Student: The target is the Rap1a immunity protein domain-containing protein from Rhodobacterales.

Target sequence: MAVTGLAICPQVSLAEGFTGKDFSAWPVESQDSFIQTSVTMAGVVLTQLQPEKSTCIDKWYIGEGRRAERDAYIRETIIAYSNFHPSGTLLAILVEACGSLK

Starting minibinder: MKKEDFKKALKTFKENKDSPEYKDAYGFIYALKDLSPEKKEELAEIVEEDLEMMAEYLENPEKLEKVLDEIFGKKQ

Predicted complex (target, then binder):
Amino acid sequence: MAVTGLAICPQVSLAEGFTGKDFSAWPVESQDSFIQTSVTMAGVVLTQLQPEKSTCIDKWYIGEGRRAERDAYIRETIIAYSNFHPSGTLLAILVEACGSLK
Amino acid sequence: MKKEDFKKALKTFKENKDSPEYKDAYGFIYALKDLSPEKKEELAEIVEEDLEMMAEYLENPEKLEKVLDEIFGKKQ
Repeated sequence: MAVTGLAICPQVSLAEGFTGKDFSAWPVESQDSFIQTSVTMAGVVLTQLQPEKSTCIDKWYIGEGRRAERDAYIRETIIAYSNFHPSGTLLAILVEACGSLK
Repeated sequence: MKKEDFKKALKTFKENKDSPEYKDAYGFIYALKDLSPEKKEELAEIVEEDLEMMAEYLENPEKLEKVLDEIFGKKQ
């Protein structure tokens, strides 16, 4: 158990501009769960709107056992560009991998 | 893609809590061993608002392009 003090996954008010700085303070397991859930939910929502993009995201994120590699990439990018909201960073990564969501 | 379409699809997904897709997505949060149920719900709410914020980026392409330029290089 690498993280037992998840008390620092605090109540975050999104009305006050949650950013990568807030995310970077979380335990790694919480960071990973946030990423894993967010990518999965984005893919599921896109199935209803742009199924080919959802398929691309699934292949990119999970394909060939690369989820751990993708989790690390997403986490490092959110932290490196910590002035952005993590949703913007994550969406940018997905668009770069799979093209415009228009 | 219009923000309203994305938000409607997100709402539909959230309302189908018995669906396999819902359980797969939220399973990553509920599998955390050291968070109280209250903290797991807080994390789930943050993820949901993150997805709603994605809708804002989709409707505002200048905002998204700024993030793309910063992260992936100023391609001009």

Tutor: All structures and binding effects discussed here are computed predictions, not measurements.

Student: The first round is L32N/L51M/K63E. Binder Leu32 sits in a loop against target Glu29 and Ser33, Leu51 in helix 3 meets target Ser38, Met41 and Ala42, and Lys63 has no lasting contact. Which way does affinity shift?

Tutor: Upward, by prediction, so this becomes the incumbent, the design to build on. Asn32 hydrogen-bonds to target Ser33, while Met51 keeps target Ser38 and Met41 but leaves Ala42. An amide plausibly suits the polar patch better than leucine, though no replacement can be credited alone.

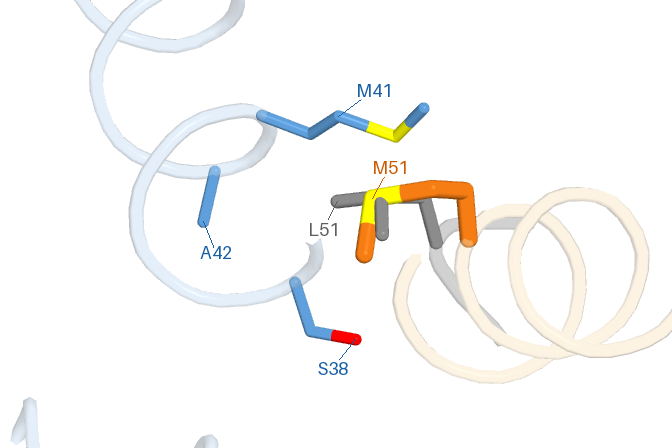
L51M beside target Ser38, Met41 and Ala42, with the old side chain gray, the new one orange and target residues blue. In every panel, a dashed line is a polar contact in that particular model; a bond that most other predictions lack is treated as absent in the text.

Student: What verdict would you give E21V/M51W/E56H/L58V? Binder Glu21 touches target Val44, Met51 meets target Ser38 and Met41, and Leu58 rests on target Leu91 and Leu101. Glu56 has no regular partner.

Tutor: Very unfavourable; predicted binding falls sharply and the incumbent stays. Val21 retains target Val44 and His56 stays free, but Trp51 trades target Ser38 for Val45, and Val58 only grazes target Leu101. The indole may be too bulky for its site, and valine too short for the target's leucines.

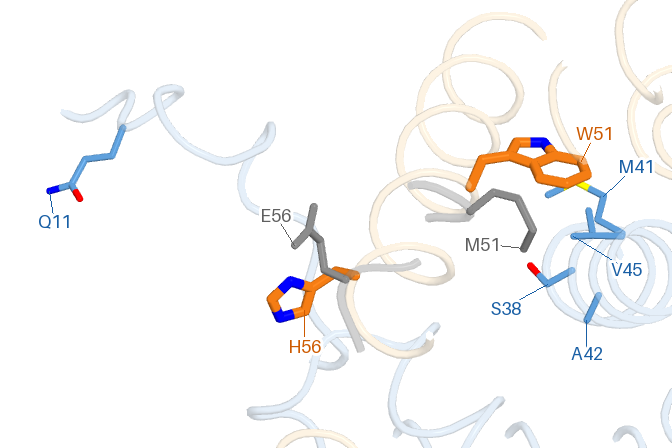
M51W and E56H with target Gln11, Ser38, Met41, Ala42 and Val45.

Student: Take F13M/L43S/M54F/L68I. Binder Phe13 covers target Met41, Val44 and Val45; Leu43 meets target Trp26 and Ser30; Met54 touches target Ala42, Leu90 and Leu91; Leu68 touches target Ala92 and Val95. Variant and incumbent bind about equally: true or false?

Tutor: False; the variant is predicted to bind worse and is dropped. Met13 and Ile68 keep the same partners, and Phe54 adds target Ser87 and Leu94. Ser43 loses its hold, however, and binder Asn32 loses its hydrogen bond. Uncovering the target's Trp26 may outweigh any packing gained.

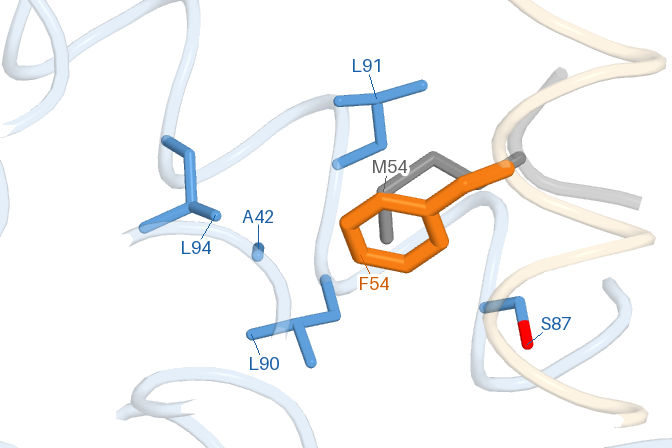
M54F among target Ala42, Ser87, Leu90, Leu91 and Leu94.

Student: Binder Asp50, in helix 3, lies against target Phe34 and Ser87, hydrogen-bonding to the latter. How would you characterise D50S?

Tutor: Favourable: computed binding improves, and D50S is carried forward. Ser50 keeps target Phe34 and a backbone hydrogen bond with Ser87, giving up the other bond. Packing against target Ser87 passes from binder Met53 to Met54. The likely benefit is that a carboxylate no longer has to shed water beside an aromatic ring, which can cost more than a hydrogen bond repays.

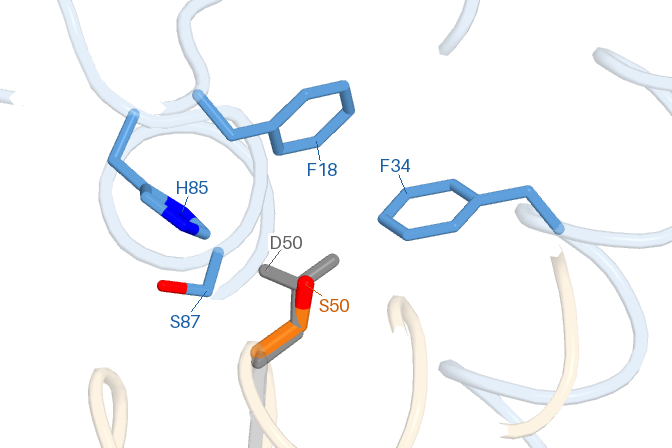
D50S with target Phe18, Phe34, His85 and Ser87.

Student: Does Y26L/I46L/M51L bring stronger binding than the incumbent's? Binder Tyr26 touches target Met41, Ile46 meets target Phe18, Trp26 and Phe34, and Met51 sits on target Ser38 and Met41.

Tutor: No, modelled binding weakens, so none is kept. Leu26 still reaches target Met41, but Leu46 loses target Phe34, and Leu51 exchanges target Ser38 for Ala42. Isoleucine's branching may fit the aromatic cluster better, and undoing L51M could also contribute.

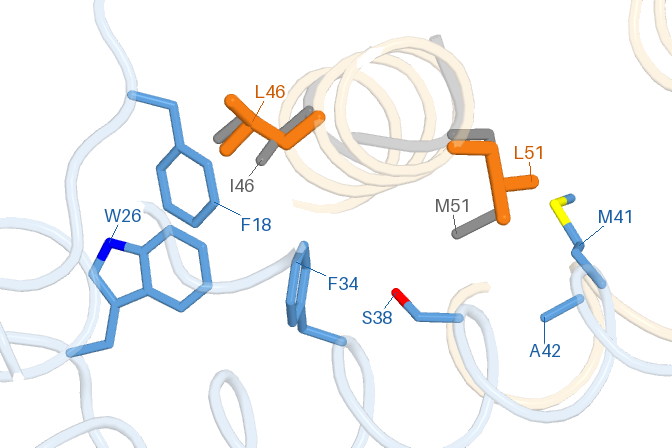
I46L and M51L with target Phe18, Trp26, Phe34, Ser38, Met41 and Ala42.

Student: Binder Leu43 leans on target Trp26 and Ser30. In which direction does L43F move affinity?

Tutor: Downward, in the prediction, so leucine stays. Phe43 additionally reaches target Ser33 and Phe34, but binder Phe13 slips off target Val45 and binder Phe28 off target Thr37. The larger ring may nudge the binder out of position despite its extra contacts.

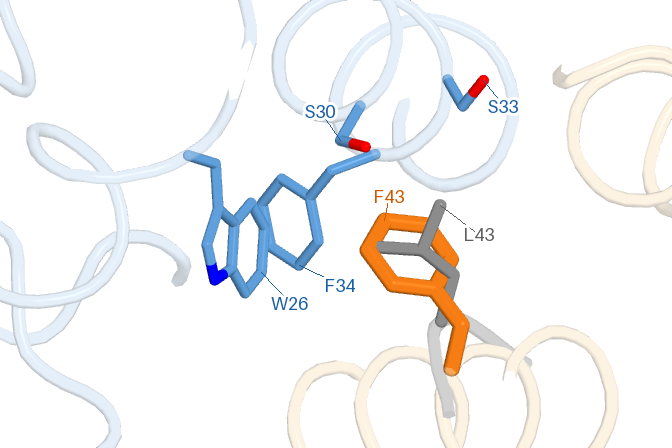
L43F beside target Trp26, Ser30, Ser33 and Phe34.

Student: What is the verdict on F6L/E56G/V67A? Binder Phe6 covers target Val45 and Leu49, Glu56 now touches target Leu14, and Val67 meets target Phe84 and Ala92.

Tutor: Strongly unfavourable; expected binding is far weaker, and the incumbent holds. Leu6 loses target Leu49, Gly56 loses target Leu14, and Ala67 loses target Ala92. Shrinking these side chains probably strips away useful packing, and glycine may also loosen helix 3.

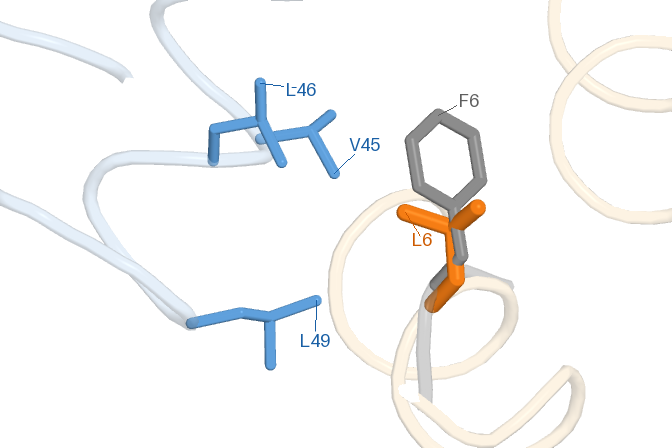
F6L near target Val45, Leu46 and Leu49.

Student: Consider K7L/T12K/D24E/F28Y. Binder Lys7 and Asp24 lack stable contacts, and Thr12 touches target Gln48. Binder Phe28 lies against target Gln36, Thr37 and Arg67, with a backbone hydrogen bond to Ser33. Is it true that the variant binds about like the incumbent?

Tutor: False; it is predicted to bind better and becomes the incumbent. Tyr28 keeps those contacts, reaches target Thr40 and hydrogen-bonds to target Arg67. Glu24 also reaches target Thr40, while Lys12 only brushes target Gln48 and Leu7 stays clear. The added hydroxyl and longer acid in helix 2 are plausible causes, though neither is tested alone.

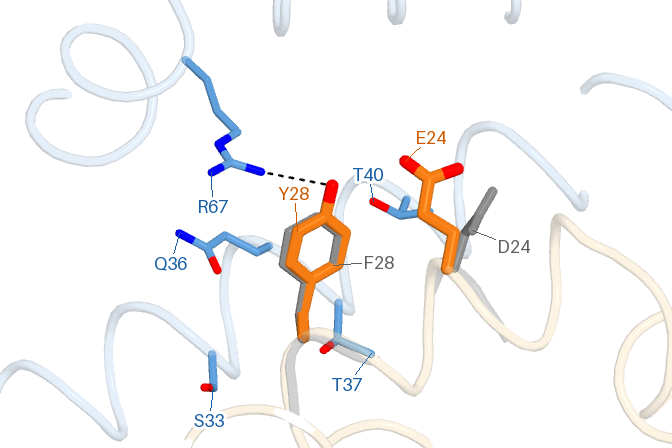
F28Y and D24E with target Ser33, Gln36, Thr37, Thr40 and Arg67.

Student: Binder Lys39 just skims target Ser30. How would you describe the effect of K39E?

Tutor: Neutral: predicted binding is essentially unaltered, and lysine remains. Glu39 touches target Ile8, while binder Leu35 leaves target Ser30. These peripheral changes may cancel, or simply matter little.

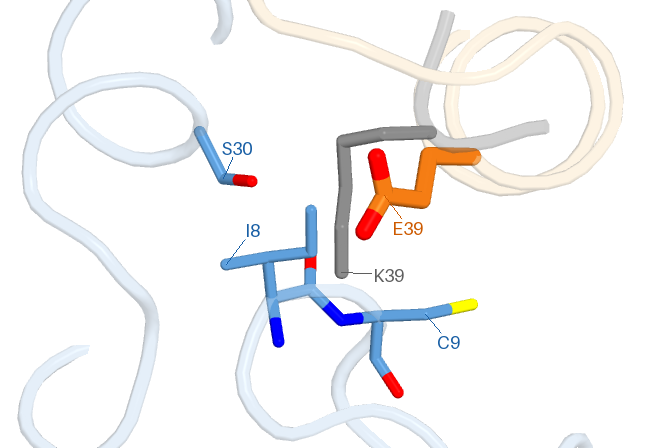
K39E with target Ile8, Cys9 and Ser30.

Student: Binder Glu70, in helix 4, rests on target Tyr81 and Phe84. Does E70K strengthen binding?

Tutor: No; computed binding roughly matches the incumbent's, which stands. Lys70 keeps only target Phe84, suggesting that neither the sign of the charge nor this contact with target Tyr81 is decisive.

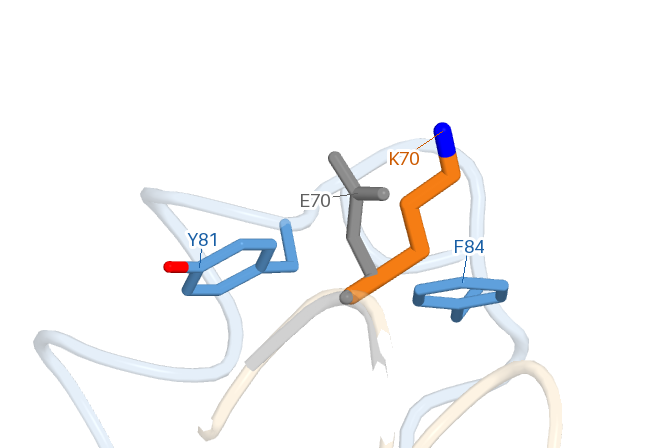
E70K beside target Tyr81 and Phe84.

Student: Binder Met53 touches target Leu14 and His85. Which way does M53K shift affinity?

Tutor: Neither way; predicted affinity is about unchanged, so methionine stays. Lys53 loses target Leu14 but keeps His85, perhaps because lysine's hydrocarbon stem can partly stand in for methionine.

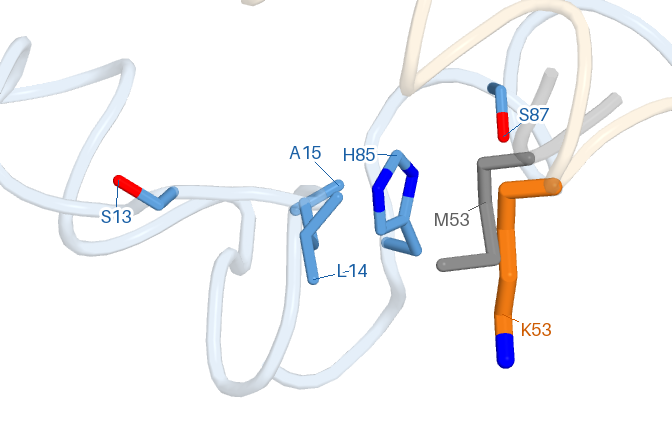
M53K with target Ser13, Leu14, Ala15, His85 and Ser87.

Student: How would you judge D5V/A25Y/Y26N/F72M? Binder Asp5 grazes target Leu49, and Ala25 touches target Thr40 with a backbone hydrogen bond to Thr37. Binder Tyr26 meets target Met41, and Phe72 covers target Ala92, Ile93 and Glu96.

Tutor: Very unfavourable; modelled binding drops steeply, and the set is discarded. Val5 settles onto target Leu49, but Tyr25 loses the hydrogen bond as it presses on target Thr37 and Met41. Asn26 disengages, and Met72 loses target Ala92. A large ring in alanine's place may pry helix 2 away, although the blame cannot be apportioned.

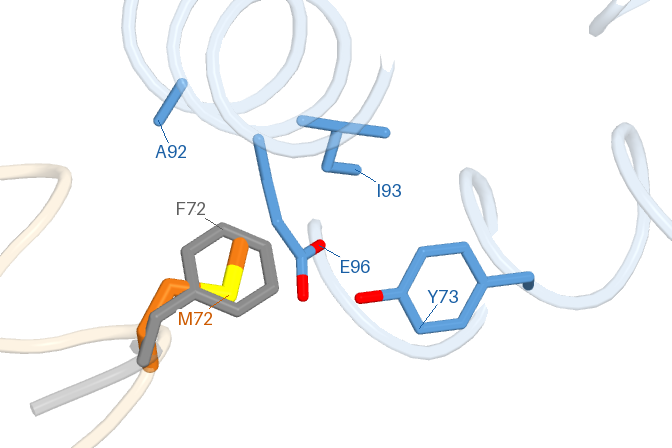
F72M among target Tyr73, Ala92, Ile93 and Glu96.

Student: Binder Lys12, in helix 1, hardly reaches target Gln48. K12P binds about as well as the incumbent: true or false?

Tutor: True, as predicted, and it is not adopted. Pro12 has no lasting contact, and binder Ala9 loses its backbone hydrogen bond to target Gln48, while helix 2 contacts reshuffle. Proline usually strains a helix, and the contacts do not clearly explain this tolerance.

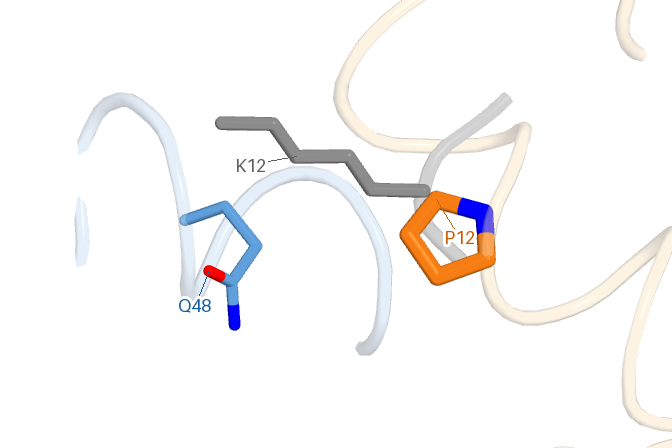
K12P near target Gln48.

Student: Binder Glu49 has no consistent partner on the target. How would you characterise E49K?

Tutor: Neutral: expected binding is flat, and glutamate stays. Lys49 finds no partner either, which probably explains why reversing the charge matters so little.

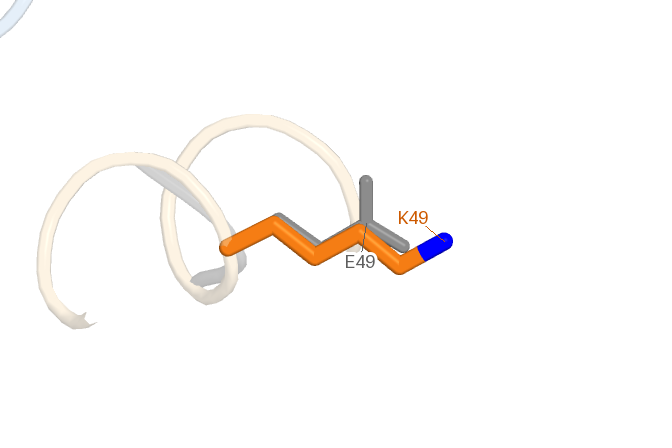
E49K, with no target residue near enough to draw.

Student: Binder Ile71 nestles against target Thr77, Tyr81 and Thr89. Does I71L give stronger binding?

Tutor: No; predicted binding is about the same, so isoleucine is retained. Leu71 keeps those partners and adds target Phe84. This site appears to accept either branching pattern.

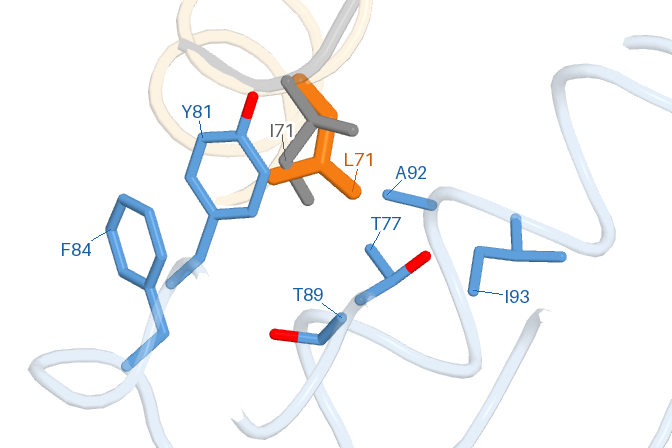
I71L among target Thr77, Tyr81, Phe84, Thr89, Ala92 and Ile93.

Student: Where does E24N/I29T/K39Q/S50M take affinity? Binder Glu24 touches target Thr40, Ile29 meets target Thr37, Lys39 skims target Ser30, and Ser50 sits against target Phe34.

Tutor: Far downward, by prediction, leaving the incumbent in place. Asn24 scarcely reaches target Thr40, Thr29 hydrogen-bonds to target Thr37, and Gln39 is free. Met50 spreads across target Phe34, Ser38, Pro86, Ser87 and Leu90. It may crowd a space suited to serine, and threonine's bond may not repay the lost isoleucine packing.

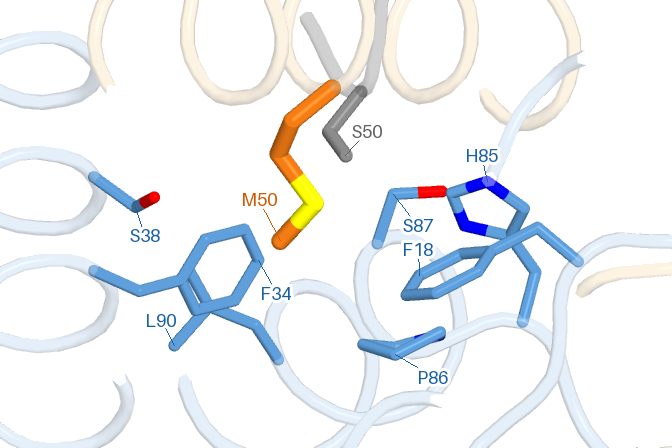
S50M with target Phe18, Phe34, Ser38, His85, Pro86, Ser87 and Leu90.

Student: Which design is best overall?

Tutor: The incumbent from round eight, carrying K7L/T12K/D24E/F28Y/L32N/D50S/L51M/K63E. It is predicted to bind far better than the starting design, and its interface is modelled with confidence.

Final sequence: MKKEDFLKALKKFKENKDSPEYKEAYGYIYANKDLSPEKKEELAEIVEESMEMMAEYLENPEELEKVLDEIFGKKQ

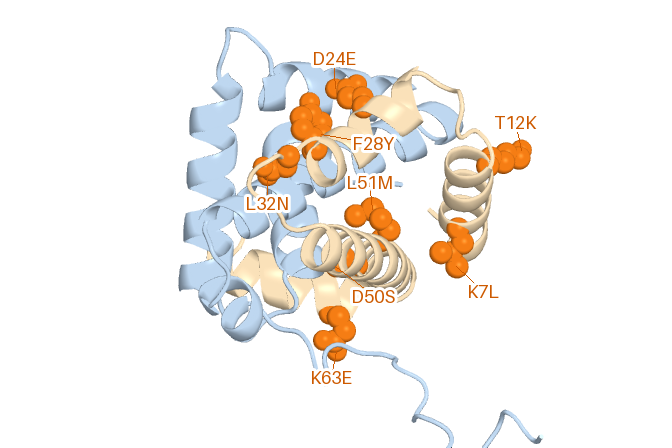
The final complex, with the target pale blue, the binder pale orange and side chains that differ from the start as orange spheres.

Student: So what does this target want from a binder?

Tutor: The predictions favour broad hydrophobic coverage with closely matched shapes. Binder Phe6, Phe13, Tyr26 and Met51 line the target helix bearing Met41, Val44 and Val45. Binder Leu43 and Ile46 meet the target's aromatic cluster around Trp26, while binder Met54, Leu58, Val67 and Phe72 cover target Leu90 through Ile93. The clearest evidence comes from single replacements: small, neutral serine is preferred to aspartate at binder position 50, and leucine to phenylalanine at 43.

Along the target's polar stretch, the predictions favour binder Asn32 bonding to target Ser33, Tyr28 bonding to target Arg67, and Glu24 reaching target Thr40, though each arrives alongside other changes. Binder positions 12, 39, 49, 53, 70 and 71 tolerate their single replacements without gain. The grouped rounds suggest, less certainly, avoiding extra bulk at binder positions 25, 50 and 51, and smaller or more polar side chains at 6, 26, 29, 43, 58 and 67.